Researcher: The target is a DUF3887 domain-containing protein from Verrucomicrobiota: MKTPFALLLLGSLLAFTPATTFAQTKQPVPELINQGLNAYAQSGLNTALQIWLQNSLLDRGTLLRGELAALKQADATYGLFESGEVMHVAIITPRVTRVYLVLYYERAPLWAWFDLYKTRSGHQVISDVFFSPKVQVILPADVSGL

The starting antibody Fv is: VH: EVQLVESGGGLVQPGGSLRLSCAASGFTFKFSFLSWVRQAPGKGLEWVSVINILGNTDYADSVKGRFTISRHNSKNTLYLQMNSLRAEDTAVYYCARLGSNAGVWGQGTTVTVSS VL: DIVMTQSPSFLSASVGDRVTITCRASQGIDDDLAWYQQKPGKAPKLLIYAASRLDSGVPSRFSGSGSGTEFTLTISSLQPEDFATYYCQQSYEIAPYTFGQGTKLEIK

Modelled complex:
Amino acid sequence: MKTPFALLLLGSLLAFTPATTFAQTKQPVPELINQGLNAYAQSGLNTALQIWLQNSLLDRGTLLRGELAALKQADATYGLFESGEVMHVAIITPRVTRVYLVLYYERAPLWAWFDLYKTRSGHQVISDVFFSPKVQVILPADVSGL
Amino acid sequence: EVQLVESGGGLVQPGGSLRLSCAASGFTFKFSFLSWVRQAPGKGLEWVSVINILGNTDYADSVKGRFTISRHNSKNTLYLQMNSLRAEDTAVYYCARLGSNAGVWGQGTTVTVSS
Amino acid sequence: DIVMTQSPSFLSASVGDRVTITCRASQGIDDDLAWYQQKPGKAPKLLIYAASRLDSGVPSRFSGSGSGTEFTLTISSLQPEDFATYYCQQSYEIAPYTFGQGTKLEIK
């Protein structure tokens, strides 16, 4: 170990950690989310699912049938998909980000969160999703303002 | 107005190569999945290939390893490189935006493979 | 691959007739079905998307219905310009997208 007394002097610098490291700044929206939303608007739900689920352990045919049920129902019954809006991006851990969003259809909204996982290679994959017609199921009470 | 315009078709000998182009306008090209579809004389429609917005590609088994789809987003242009051509590749080739809310087609370009 | 089967393969009808063309999918495809009209020497033209939604500029005599595995295209009062081949196409699976074999409609 190099000099412990120098670490004590640097310890005062560590106590001066800038508050900006902990400041609540708007987190960037992971590009994978927007890529799927853009594909949905231009070419329909199945193109969005191809984008969102690539390299994911989530599989449209076997593992996600339940989690995607509300999404499939909304796509079939809420009219045309128009756009999506990211409401909040939460850093859960250094490698897990949860994105809260709303999908706007002609007749109704659908609420969602997506979990993104950063692999060791640095790529993000969607590791979990959940959709509900009820905002209270998706947003925590302290975030929803409802 | 949404438009897709194919070019580059022609007569080629078996084993030859040809590159098709598709110029797109009137929609957001970079956010669209784009396909090539072909129609042999007197036959139905056969999907050939697709490229997604990330550049990932898929092919019909009949062309896999011989054809390469690609895109140039800043030029709004889709390409199909066709190598090792065979007589059964003779068709009108269409550029298309296919999807549940998206069926737009070009007018096609004719590829004829014969000795 | 999702196999799309159209019936009939050939249809002859008179101006003013009601015409129905059926398309069956080999598995459930929700409402991810389009109908195209193709005239000789021309590209396919979209008529119906999402099983039942008319494309812009398509005459109201065309309608689509169905979901899951069975779909219909109906022309309520056939016009001379409706002579064409009609194709259904599923968009549930992207690679490959698949088409019905076509229905050739001839006007008597």

How does it sit?

Modeller: The structures and binding outcomes here are all computed, not measured. Numbering is sequential along each chain, and residues without VH or VL are the target's.

VH Phe33 rests against Thr47, Gln50 and Ile51, while VH Ile53 and VH Leu54 cover Gln35 and Ile51. Several VL residues hydrogen-bond to Asn46, and VL Asp30 forms a salt bridge with Lys72.

Researcher: Take isoleucine in place of VH Leu98, which has no stable contact, and methionine in place of VL Tyr97, which grazes Thr47. Is this variant a poorer binder?

Modeller: No, it is predicted to bind better and becomes the running best. The VH Ile98 backbone hydrogen-bonds to Ser43, while VL Met97 makes no lasting contact. The branched isoleucine may reposition its loop, though either mutation could be responsible.

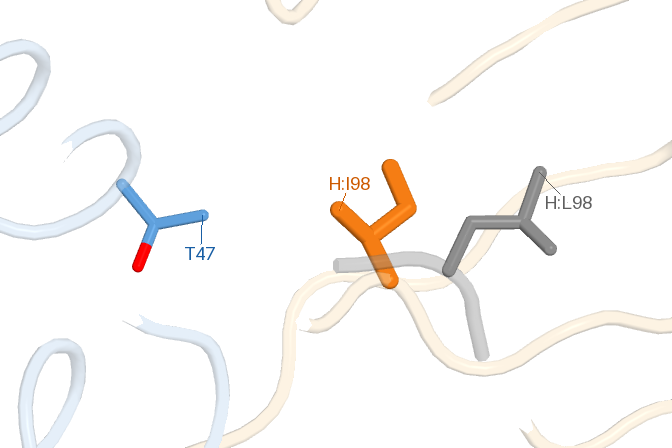
Isoleucine (orange) replaces VH Leu98 (gray), with the target's Thr47 in blue. Only one of the repeated predictions is pictured each time, with dashes for its possible hydrogen bonds; a bond that most other predictions lack is treated as absent in the text.

Researcher: VL Arg53 bonds to the Ala76 backbone, and VL Tyr92 lies against Arg60. Good or bad for binding: isoleucine and glutamine in their respective places?

Modeller: Bad, by prediction. VL Ile53 loses contact and VL Gln92 only brushes Asn46, so two useful attachments probably go.

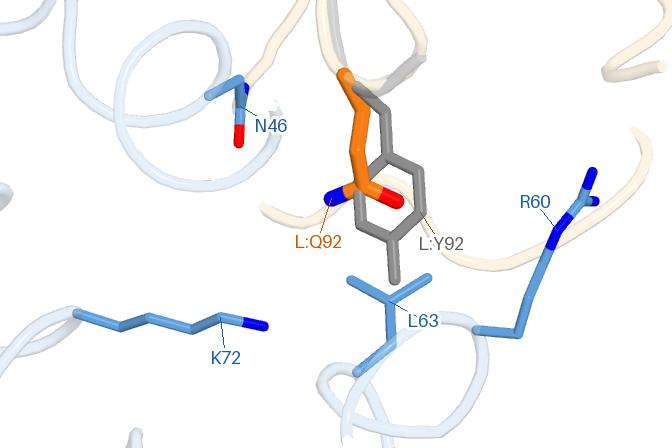
Glutamine replaces VL Tyr92, with Asn46, Arg60 and Lys72 shown.

Researcher: Predict the consequence of isoleucine in place of VH Thr28, which touches Gln42, and asparagine in place of VH Ser100, whose backbone bonds to Ser43.

Modeller: Probably stronger engagement, and both carry forward. VH Ile28 still touches Gln42, while VH Asn100 bonds to the Tyr40 backbone and meets Gly44. That added polar contact may help, but its effect isn't isolated.

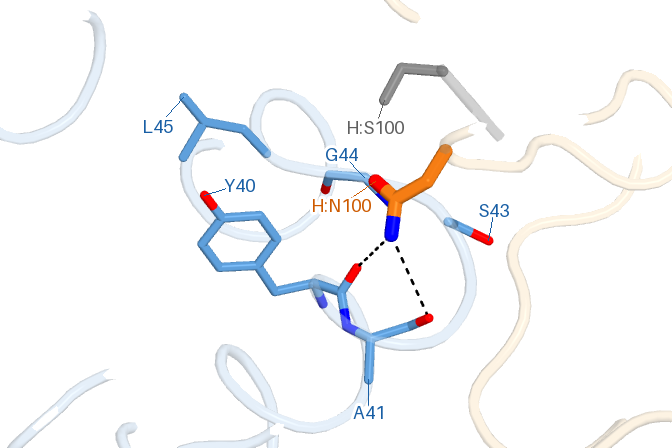
Asparagine replaces VH Ser100, with Tyr40, Ser43 and Gly44 shown.

Researcher: VH Asn52 hydrogen-bonds to Gln50, and VH Asn101 touches Leu80. With aspartate in place of each, how does affinity compare with the running best?

Modeller: Predicted affinity falls far short. No reliable pose emerges, so contacts cannot explain why.

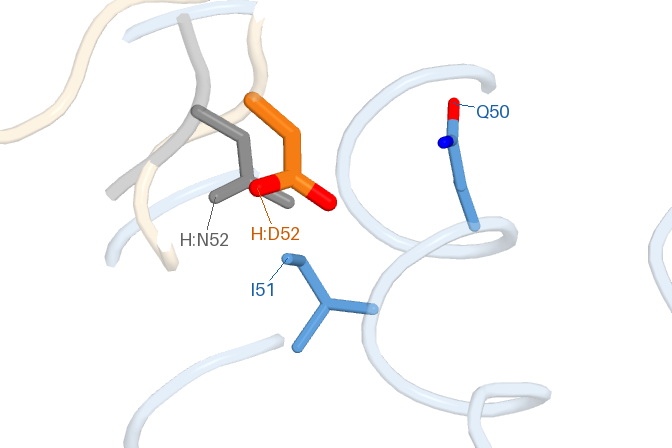
Aspartate replaces VH Asn52, with Gln50 and Ile51 shown.

Researcher: Take asparagine in place of VH Leu54, which covers Gln35 and Ile51, lysine in place of VH Gly99, which grazes Gln42 and Ser43, and aspartate in place of VH Asn101, beside Leu80. Is this a gain-of-binding variant?

Modeller: Yes, it gains predicted binding, and all three carry forward. VH Asn54 bonds to Gln35, VH Asn56 gains a bond to Gln54, and VH Lys99 remains peripheral. VH Asp101 bonds to the backbones of Ser43, Leu45, Asn46 and Thr47, and to the Asn46 side chain. Backbone amides exposed at the start of a helix suit a carboxylate, which plausibly contributes.

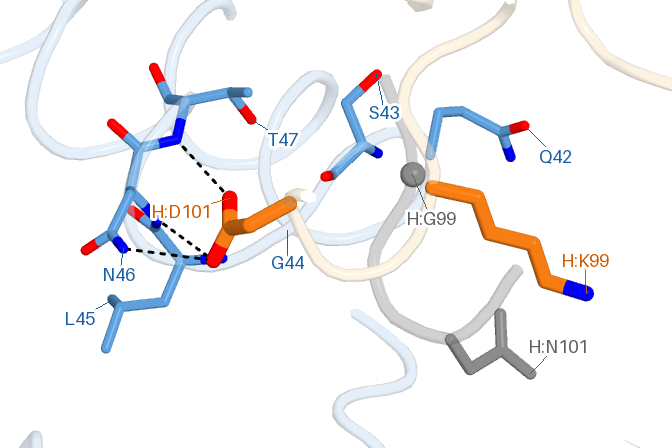
Aspartate replaces VH Asn101 and lysine replaces VH Gly99 near Gln42 through Thr47, with the old binder laid onto the new pose.

Researcher: Does tyrosine in place of VH Phe31, which lies against Asn38 and Gln42, plus aspartate in place of VH Asn52, which contacts Gln50 and Ile51, make a poorer binder?

Modeller: No, an equivalent one in the model, so the running best stays. VH Tyr31 keeps both contacts, suggesting either ring serves, while VH Asp52 keeps Ile51 but loses the Gln50 bond. Both aspartates from the earlier failed pair are present, so their effect apparently depends on the surrounding sequence.

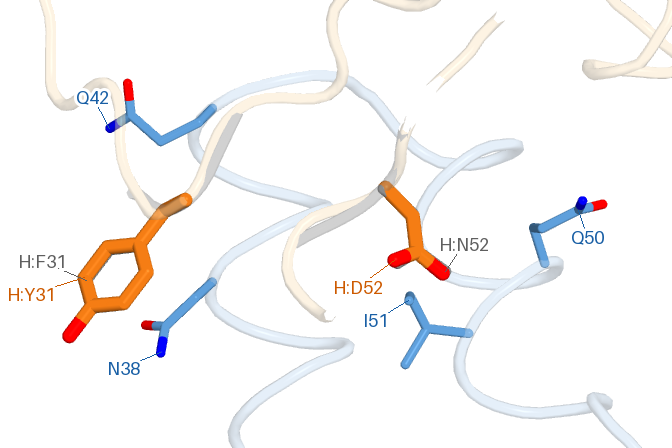
Tyrosine replaces VH Phe31 and aspartate replaces VH Asn52, with Asn38, Gln42, Gln50 and Ile51 shown.

Researcher: Good or bad: arginine in place of VH Phe31, the ring on Asn38 and Gln42, with glutamate in place of VH Lys99, which skims Gln42 and Ser43?

Modeller: Very bad for predicted binding, with no dependable pose. Losing the ring or reversing the lysine's charge could each matter.

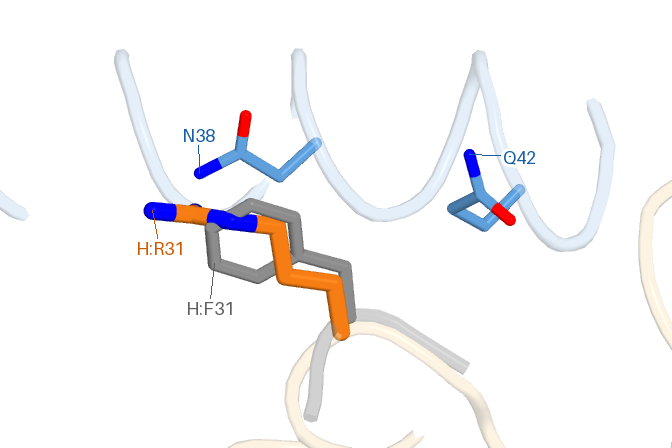
Arginine replaces VH Phe31 near Asn38 and Gln42, with the variant laid onto the earlier pose.

Researcher: Predict the effect of leucine back in place of VH Asn54, which bonds to Gln35, and glutamate in place of VL Tyr92, which holds Arg60.

Modeller: Probably no change in engagement, and neither is kept. VH Leu54 covers Gln35 and Ile51 again, VL Glu92 only grazes Asn46 and Arg60, and the bond to Gln54 disappears. Restored packing, or glutamate's attraction to arginine, might offset the losses.

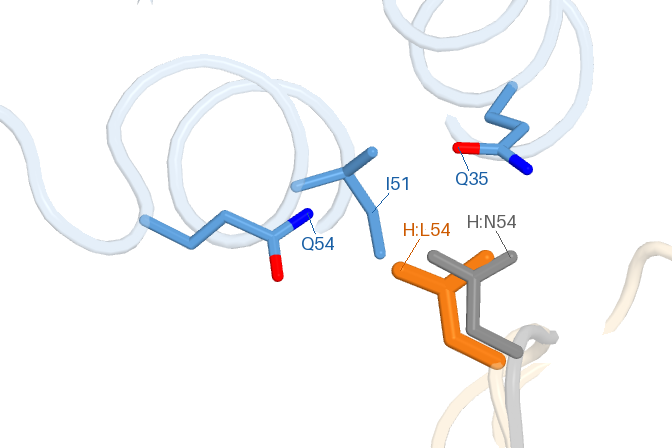
Leucine replaces VH Asn54, with Gln35, Ile51 and Gln54 shown.

Researcher: VH Phe31 meets Asn38 and Gln42, VL Arg53 bonds to the Asp75 and Ala76 backbones, and VL Tyr92 meets Arg60. Do isoleucine, tyrosine and phenylalanine in their respective places gain binding?

Modeller: No, predicted binding drops sharply, and the pose is uncertain. Removing the VH ring or arginine's hydrogen-bond donors may be costly, but the three mutations can't be separated.

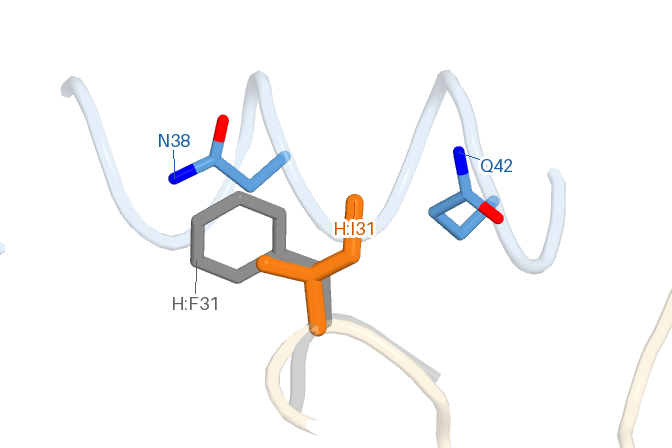
Isoleucine replaces VH Phe31 near Asn38 and Gln42, with the variant laid onto the earlier pose.

Researcher: Consider arginine in place of VH Ile28, which touches Gln42, and leucine in place of VH Asp101, which caps the helix at Leu45 through Thr47. Is this a poorer binder?

Modeller: Yes, far poorer by prediction. VH Arg28 still touches Gln42. VH Leu101 retains its packing and Ser43 backbone bond, but its side chain cannot accept the helix's hydrogen bonds, the likeliest cause.

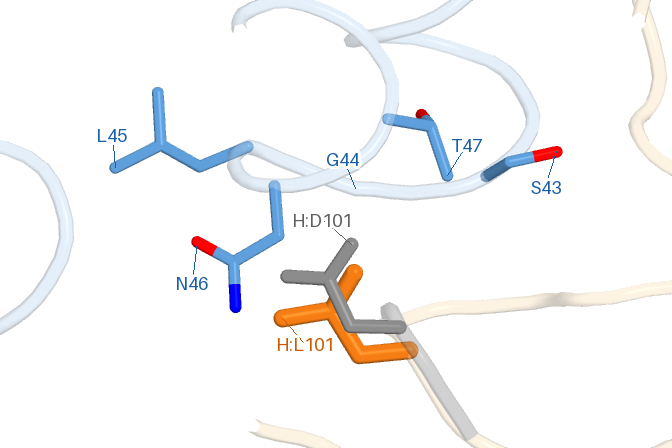
Leucine replaces VH Asp101, with Ser43 through Thr47 shown.

Researcher: Good or bad: asparagine in place of the capping VH Asp101, lysine in place of VL Arg53, which bonds to Asp75 and Ala76, and phenylalanine in place of VL Ser91, whose backbone bonds to Asn46?

Modeller: Bad for modelled binding. Of the capping bonds, VH Asn101 retains only that to the Asn46 backbone. VL Lys53 loses Asp75, while VL Phe91 keeps its bond. A neutral amide probably caps less well, though the other mutations may contribute.

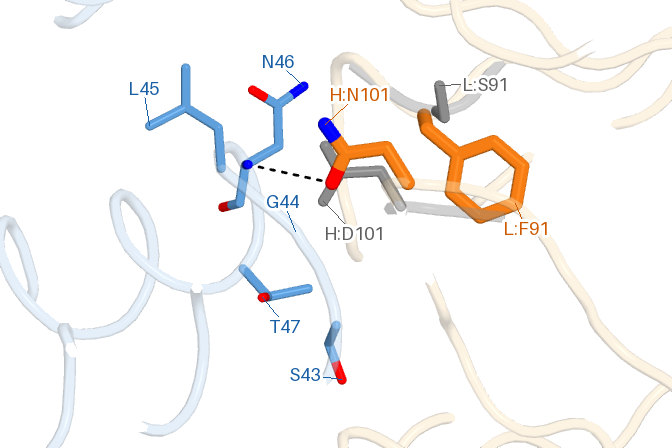
Asparagine replaces VH Asp101 and phenylalanine replaces VL Ser91, with Ser43 through Thr47 shown.

Researcher: Predict the consequence of proline in place of VH Phe31, on Asn38 and Gln42, and tryptophan in place of VL Tyr92, on Arg60.

Modeller: Probably much weaker engagement. VL Trp92 keeps Arg60 and adds Gly61 and Leu64, but VH Pro31 loses Asn38, and the bonds to Gln50 and Gln54 vanish. Proline may distort its loop enough to outweigh the extra packing.

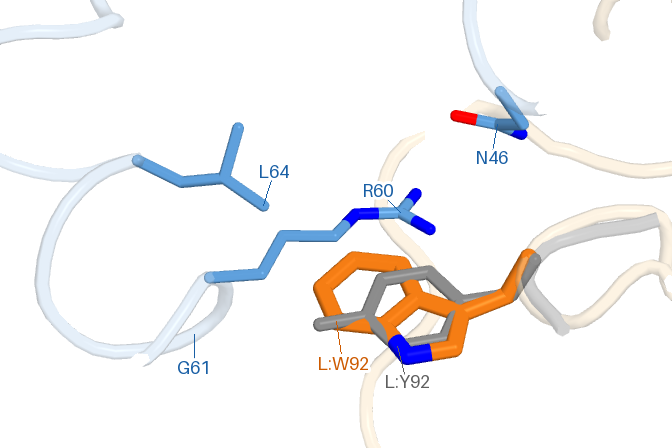
Tryptophan replaces VL Tyr92, with Asn46, Arg60, Gly61 and Leu64 shown.

Researcher: VH Ser32 grazes Gln42 and Ser43, VH Phe33 spans Ser43, Thr47, Gln50 and Ile51, and VH Arg97 bonds to the Gln42 backbone. With isoleucine, tyrosine and lysine in their respective places, how does affinity compare?

Modeller: It is expected to fall far below the running best, and no trustworthy pose emerges. Added bulk may crowd this central patch, but no single mutation can be blamed.

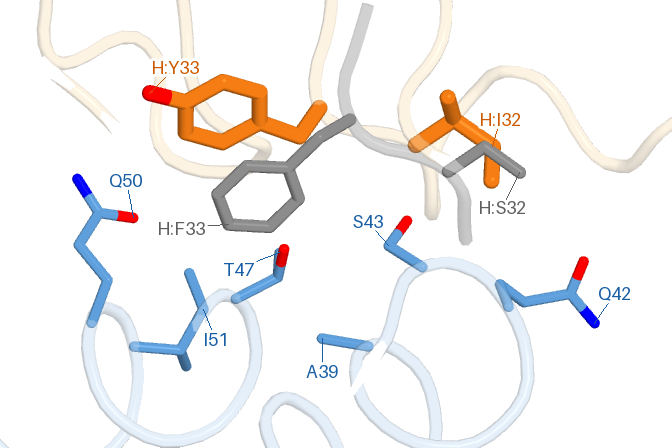
Tyrosine replaces VH Phe33 and isoleucine replaces VH Ser32, with Gln42, Ser43, Thr47, Gln50 and Ile51 shown.

Researcher: VH Ile28 touches Gln42, the VH Asn100 backbone bonds to Ser43, and VL Tyr92 holds Arg60. Should asparagine, tyrosine and histidine in their respective places count as a gain?

Modeller: No, the variant loses predicted binding. VH Asn28 keeps Gln42 and VH Tyr100 adds Leu80, but VL His92 only skims Arg60 and its surroundings, and VH Arg97 loses its Gln42 bond. Those losses may dominate.

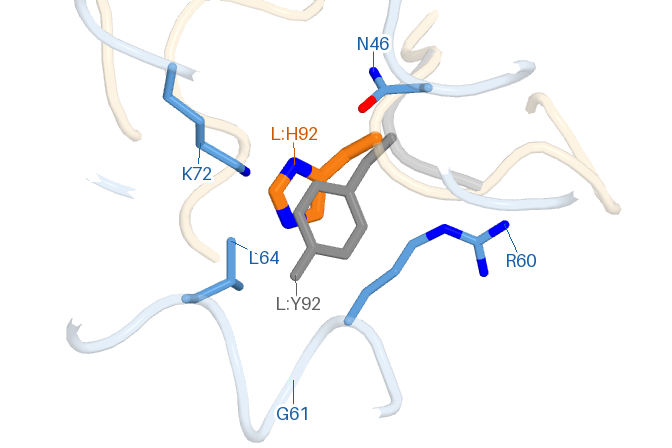
Histidine replaces VL Tyr92, with Asn46, Arg60, Leu64 and Lys72 shown.

Researcher: Take methionine in place of VH Ser32, which brushes Gln42 and Ser43, and tyrosine in place of VL Ile94, which rests on Asn46 and Thr47. Is this a poorer binder?

Modeller: Yes, much poorer in the model. VH Met32 presses on Gln42 and VL Tyr94 keeps both contacts. Other contacts appear, but VH Phe33 stops packing against Ser43 and VH Arg97 loses its Gln42 bond. The larger side chains may shift the fit, although the contacts don't fully explain so large a drop.

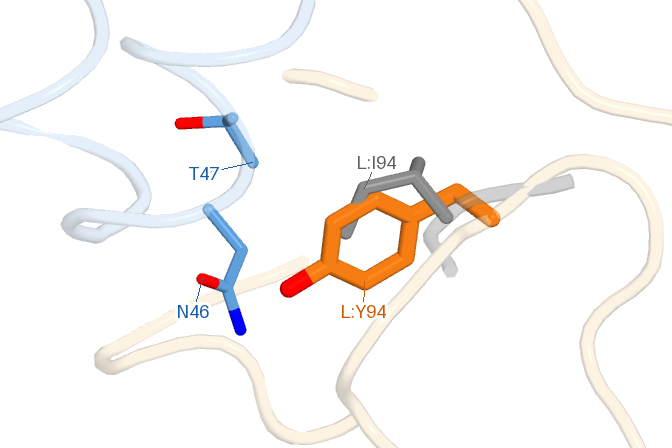
Tyrosine replaces VL Ile94, with Asn46 and Thr47 shown.

Researcher: Which design is best overall?

Modeller: The one carrying VH Ile28, VH Asn54, VH Ile98, VH Lys99, VH Asn100, VH Asp101 and VL Met97. It has a confidently modelled interface and is predicted to bind far better than the start: VH: EVQLVESGGGLVQPGGSLRLSCAASGFIFKFSFLSWVRQAPGKGLEWVSVININGNTDYADSVKGRFTISRHNSKNTLYLQMNSLRAEDTAVYYCARIKNDAGVWGQGTTVTVSS VL: DIVMTQSPSFLSASVGDRVTITCRASQGIDDDLAWYQQKPGKAPKLLIYAASRLDSGVPSRFSGSGSGTEFTLTISSLQPEDFATYYCQQSYEIAPMTFGQGTKLEIK

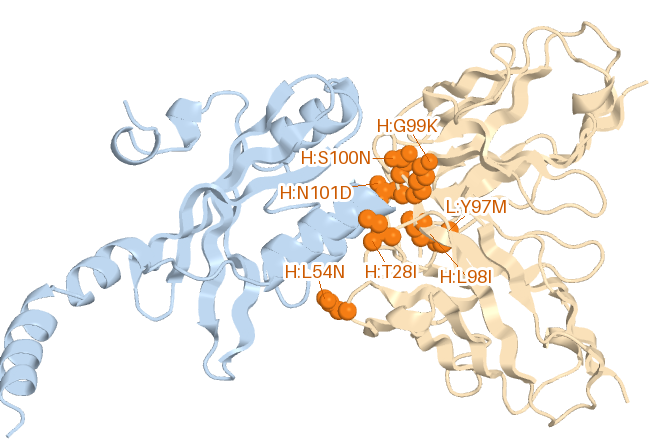
The final complex shows the target in pale blue, the binder in pale orange and the mutated side chains as orange spheres.

Researcher: What does this target want from a binder?

Modeller: The predictions favor aspartate at VH 101 to cap the helix at Leu45 through Thr47, with nearby binder backbone bonding to Ser43. They favor an aromatic ring at VH 31 against Asn38 and Gln42, and keeping VH Phe33, a small VH Ser32, and the arginines at VH 97 and VL 53 that bond to target backbone. VL Asp30 and VL Asp32 complement the basic patch of Arg60 and Lys72, where VL Tyr92 also sits, though glutamate is tolerated there in one combination. VH 52 and VH 54 allow some variation.

The predictions disfavor removing the capping carboxylate, losing the VH 31 ring, or enlarging VH 32, although each of those lessons comes from mutations made in combination.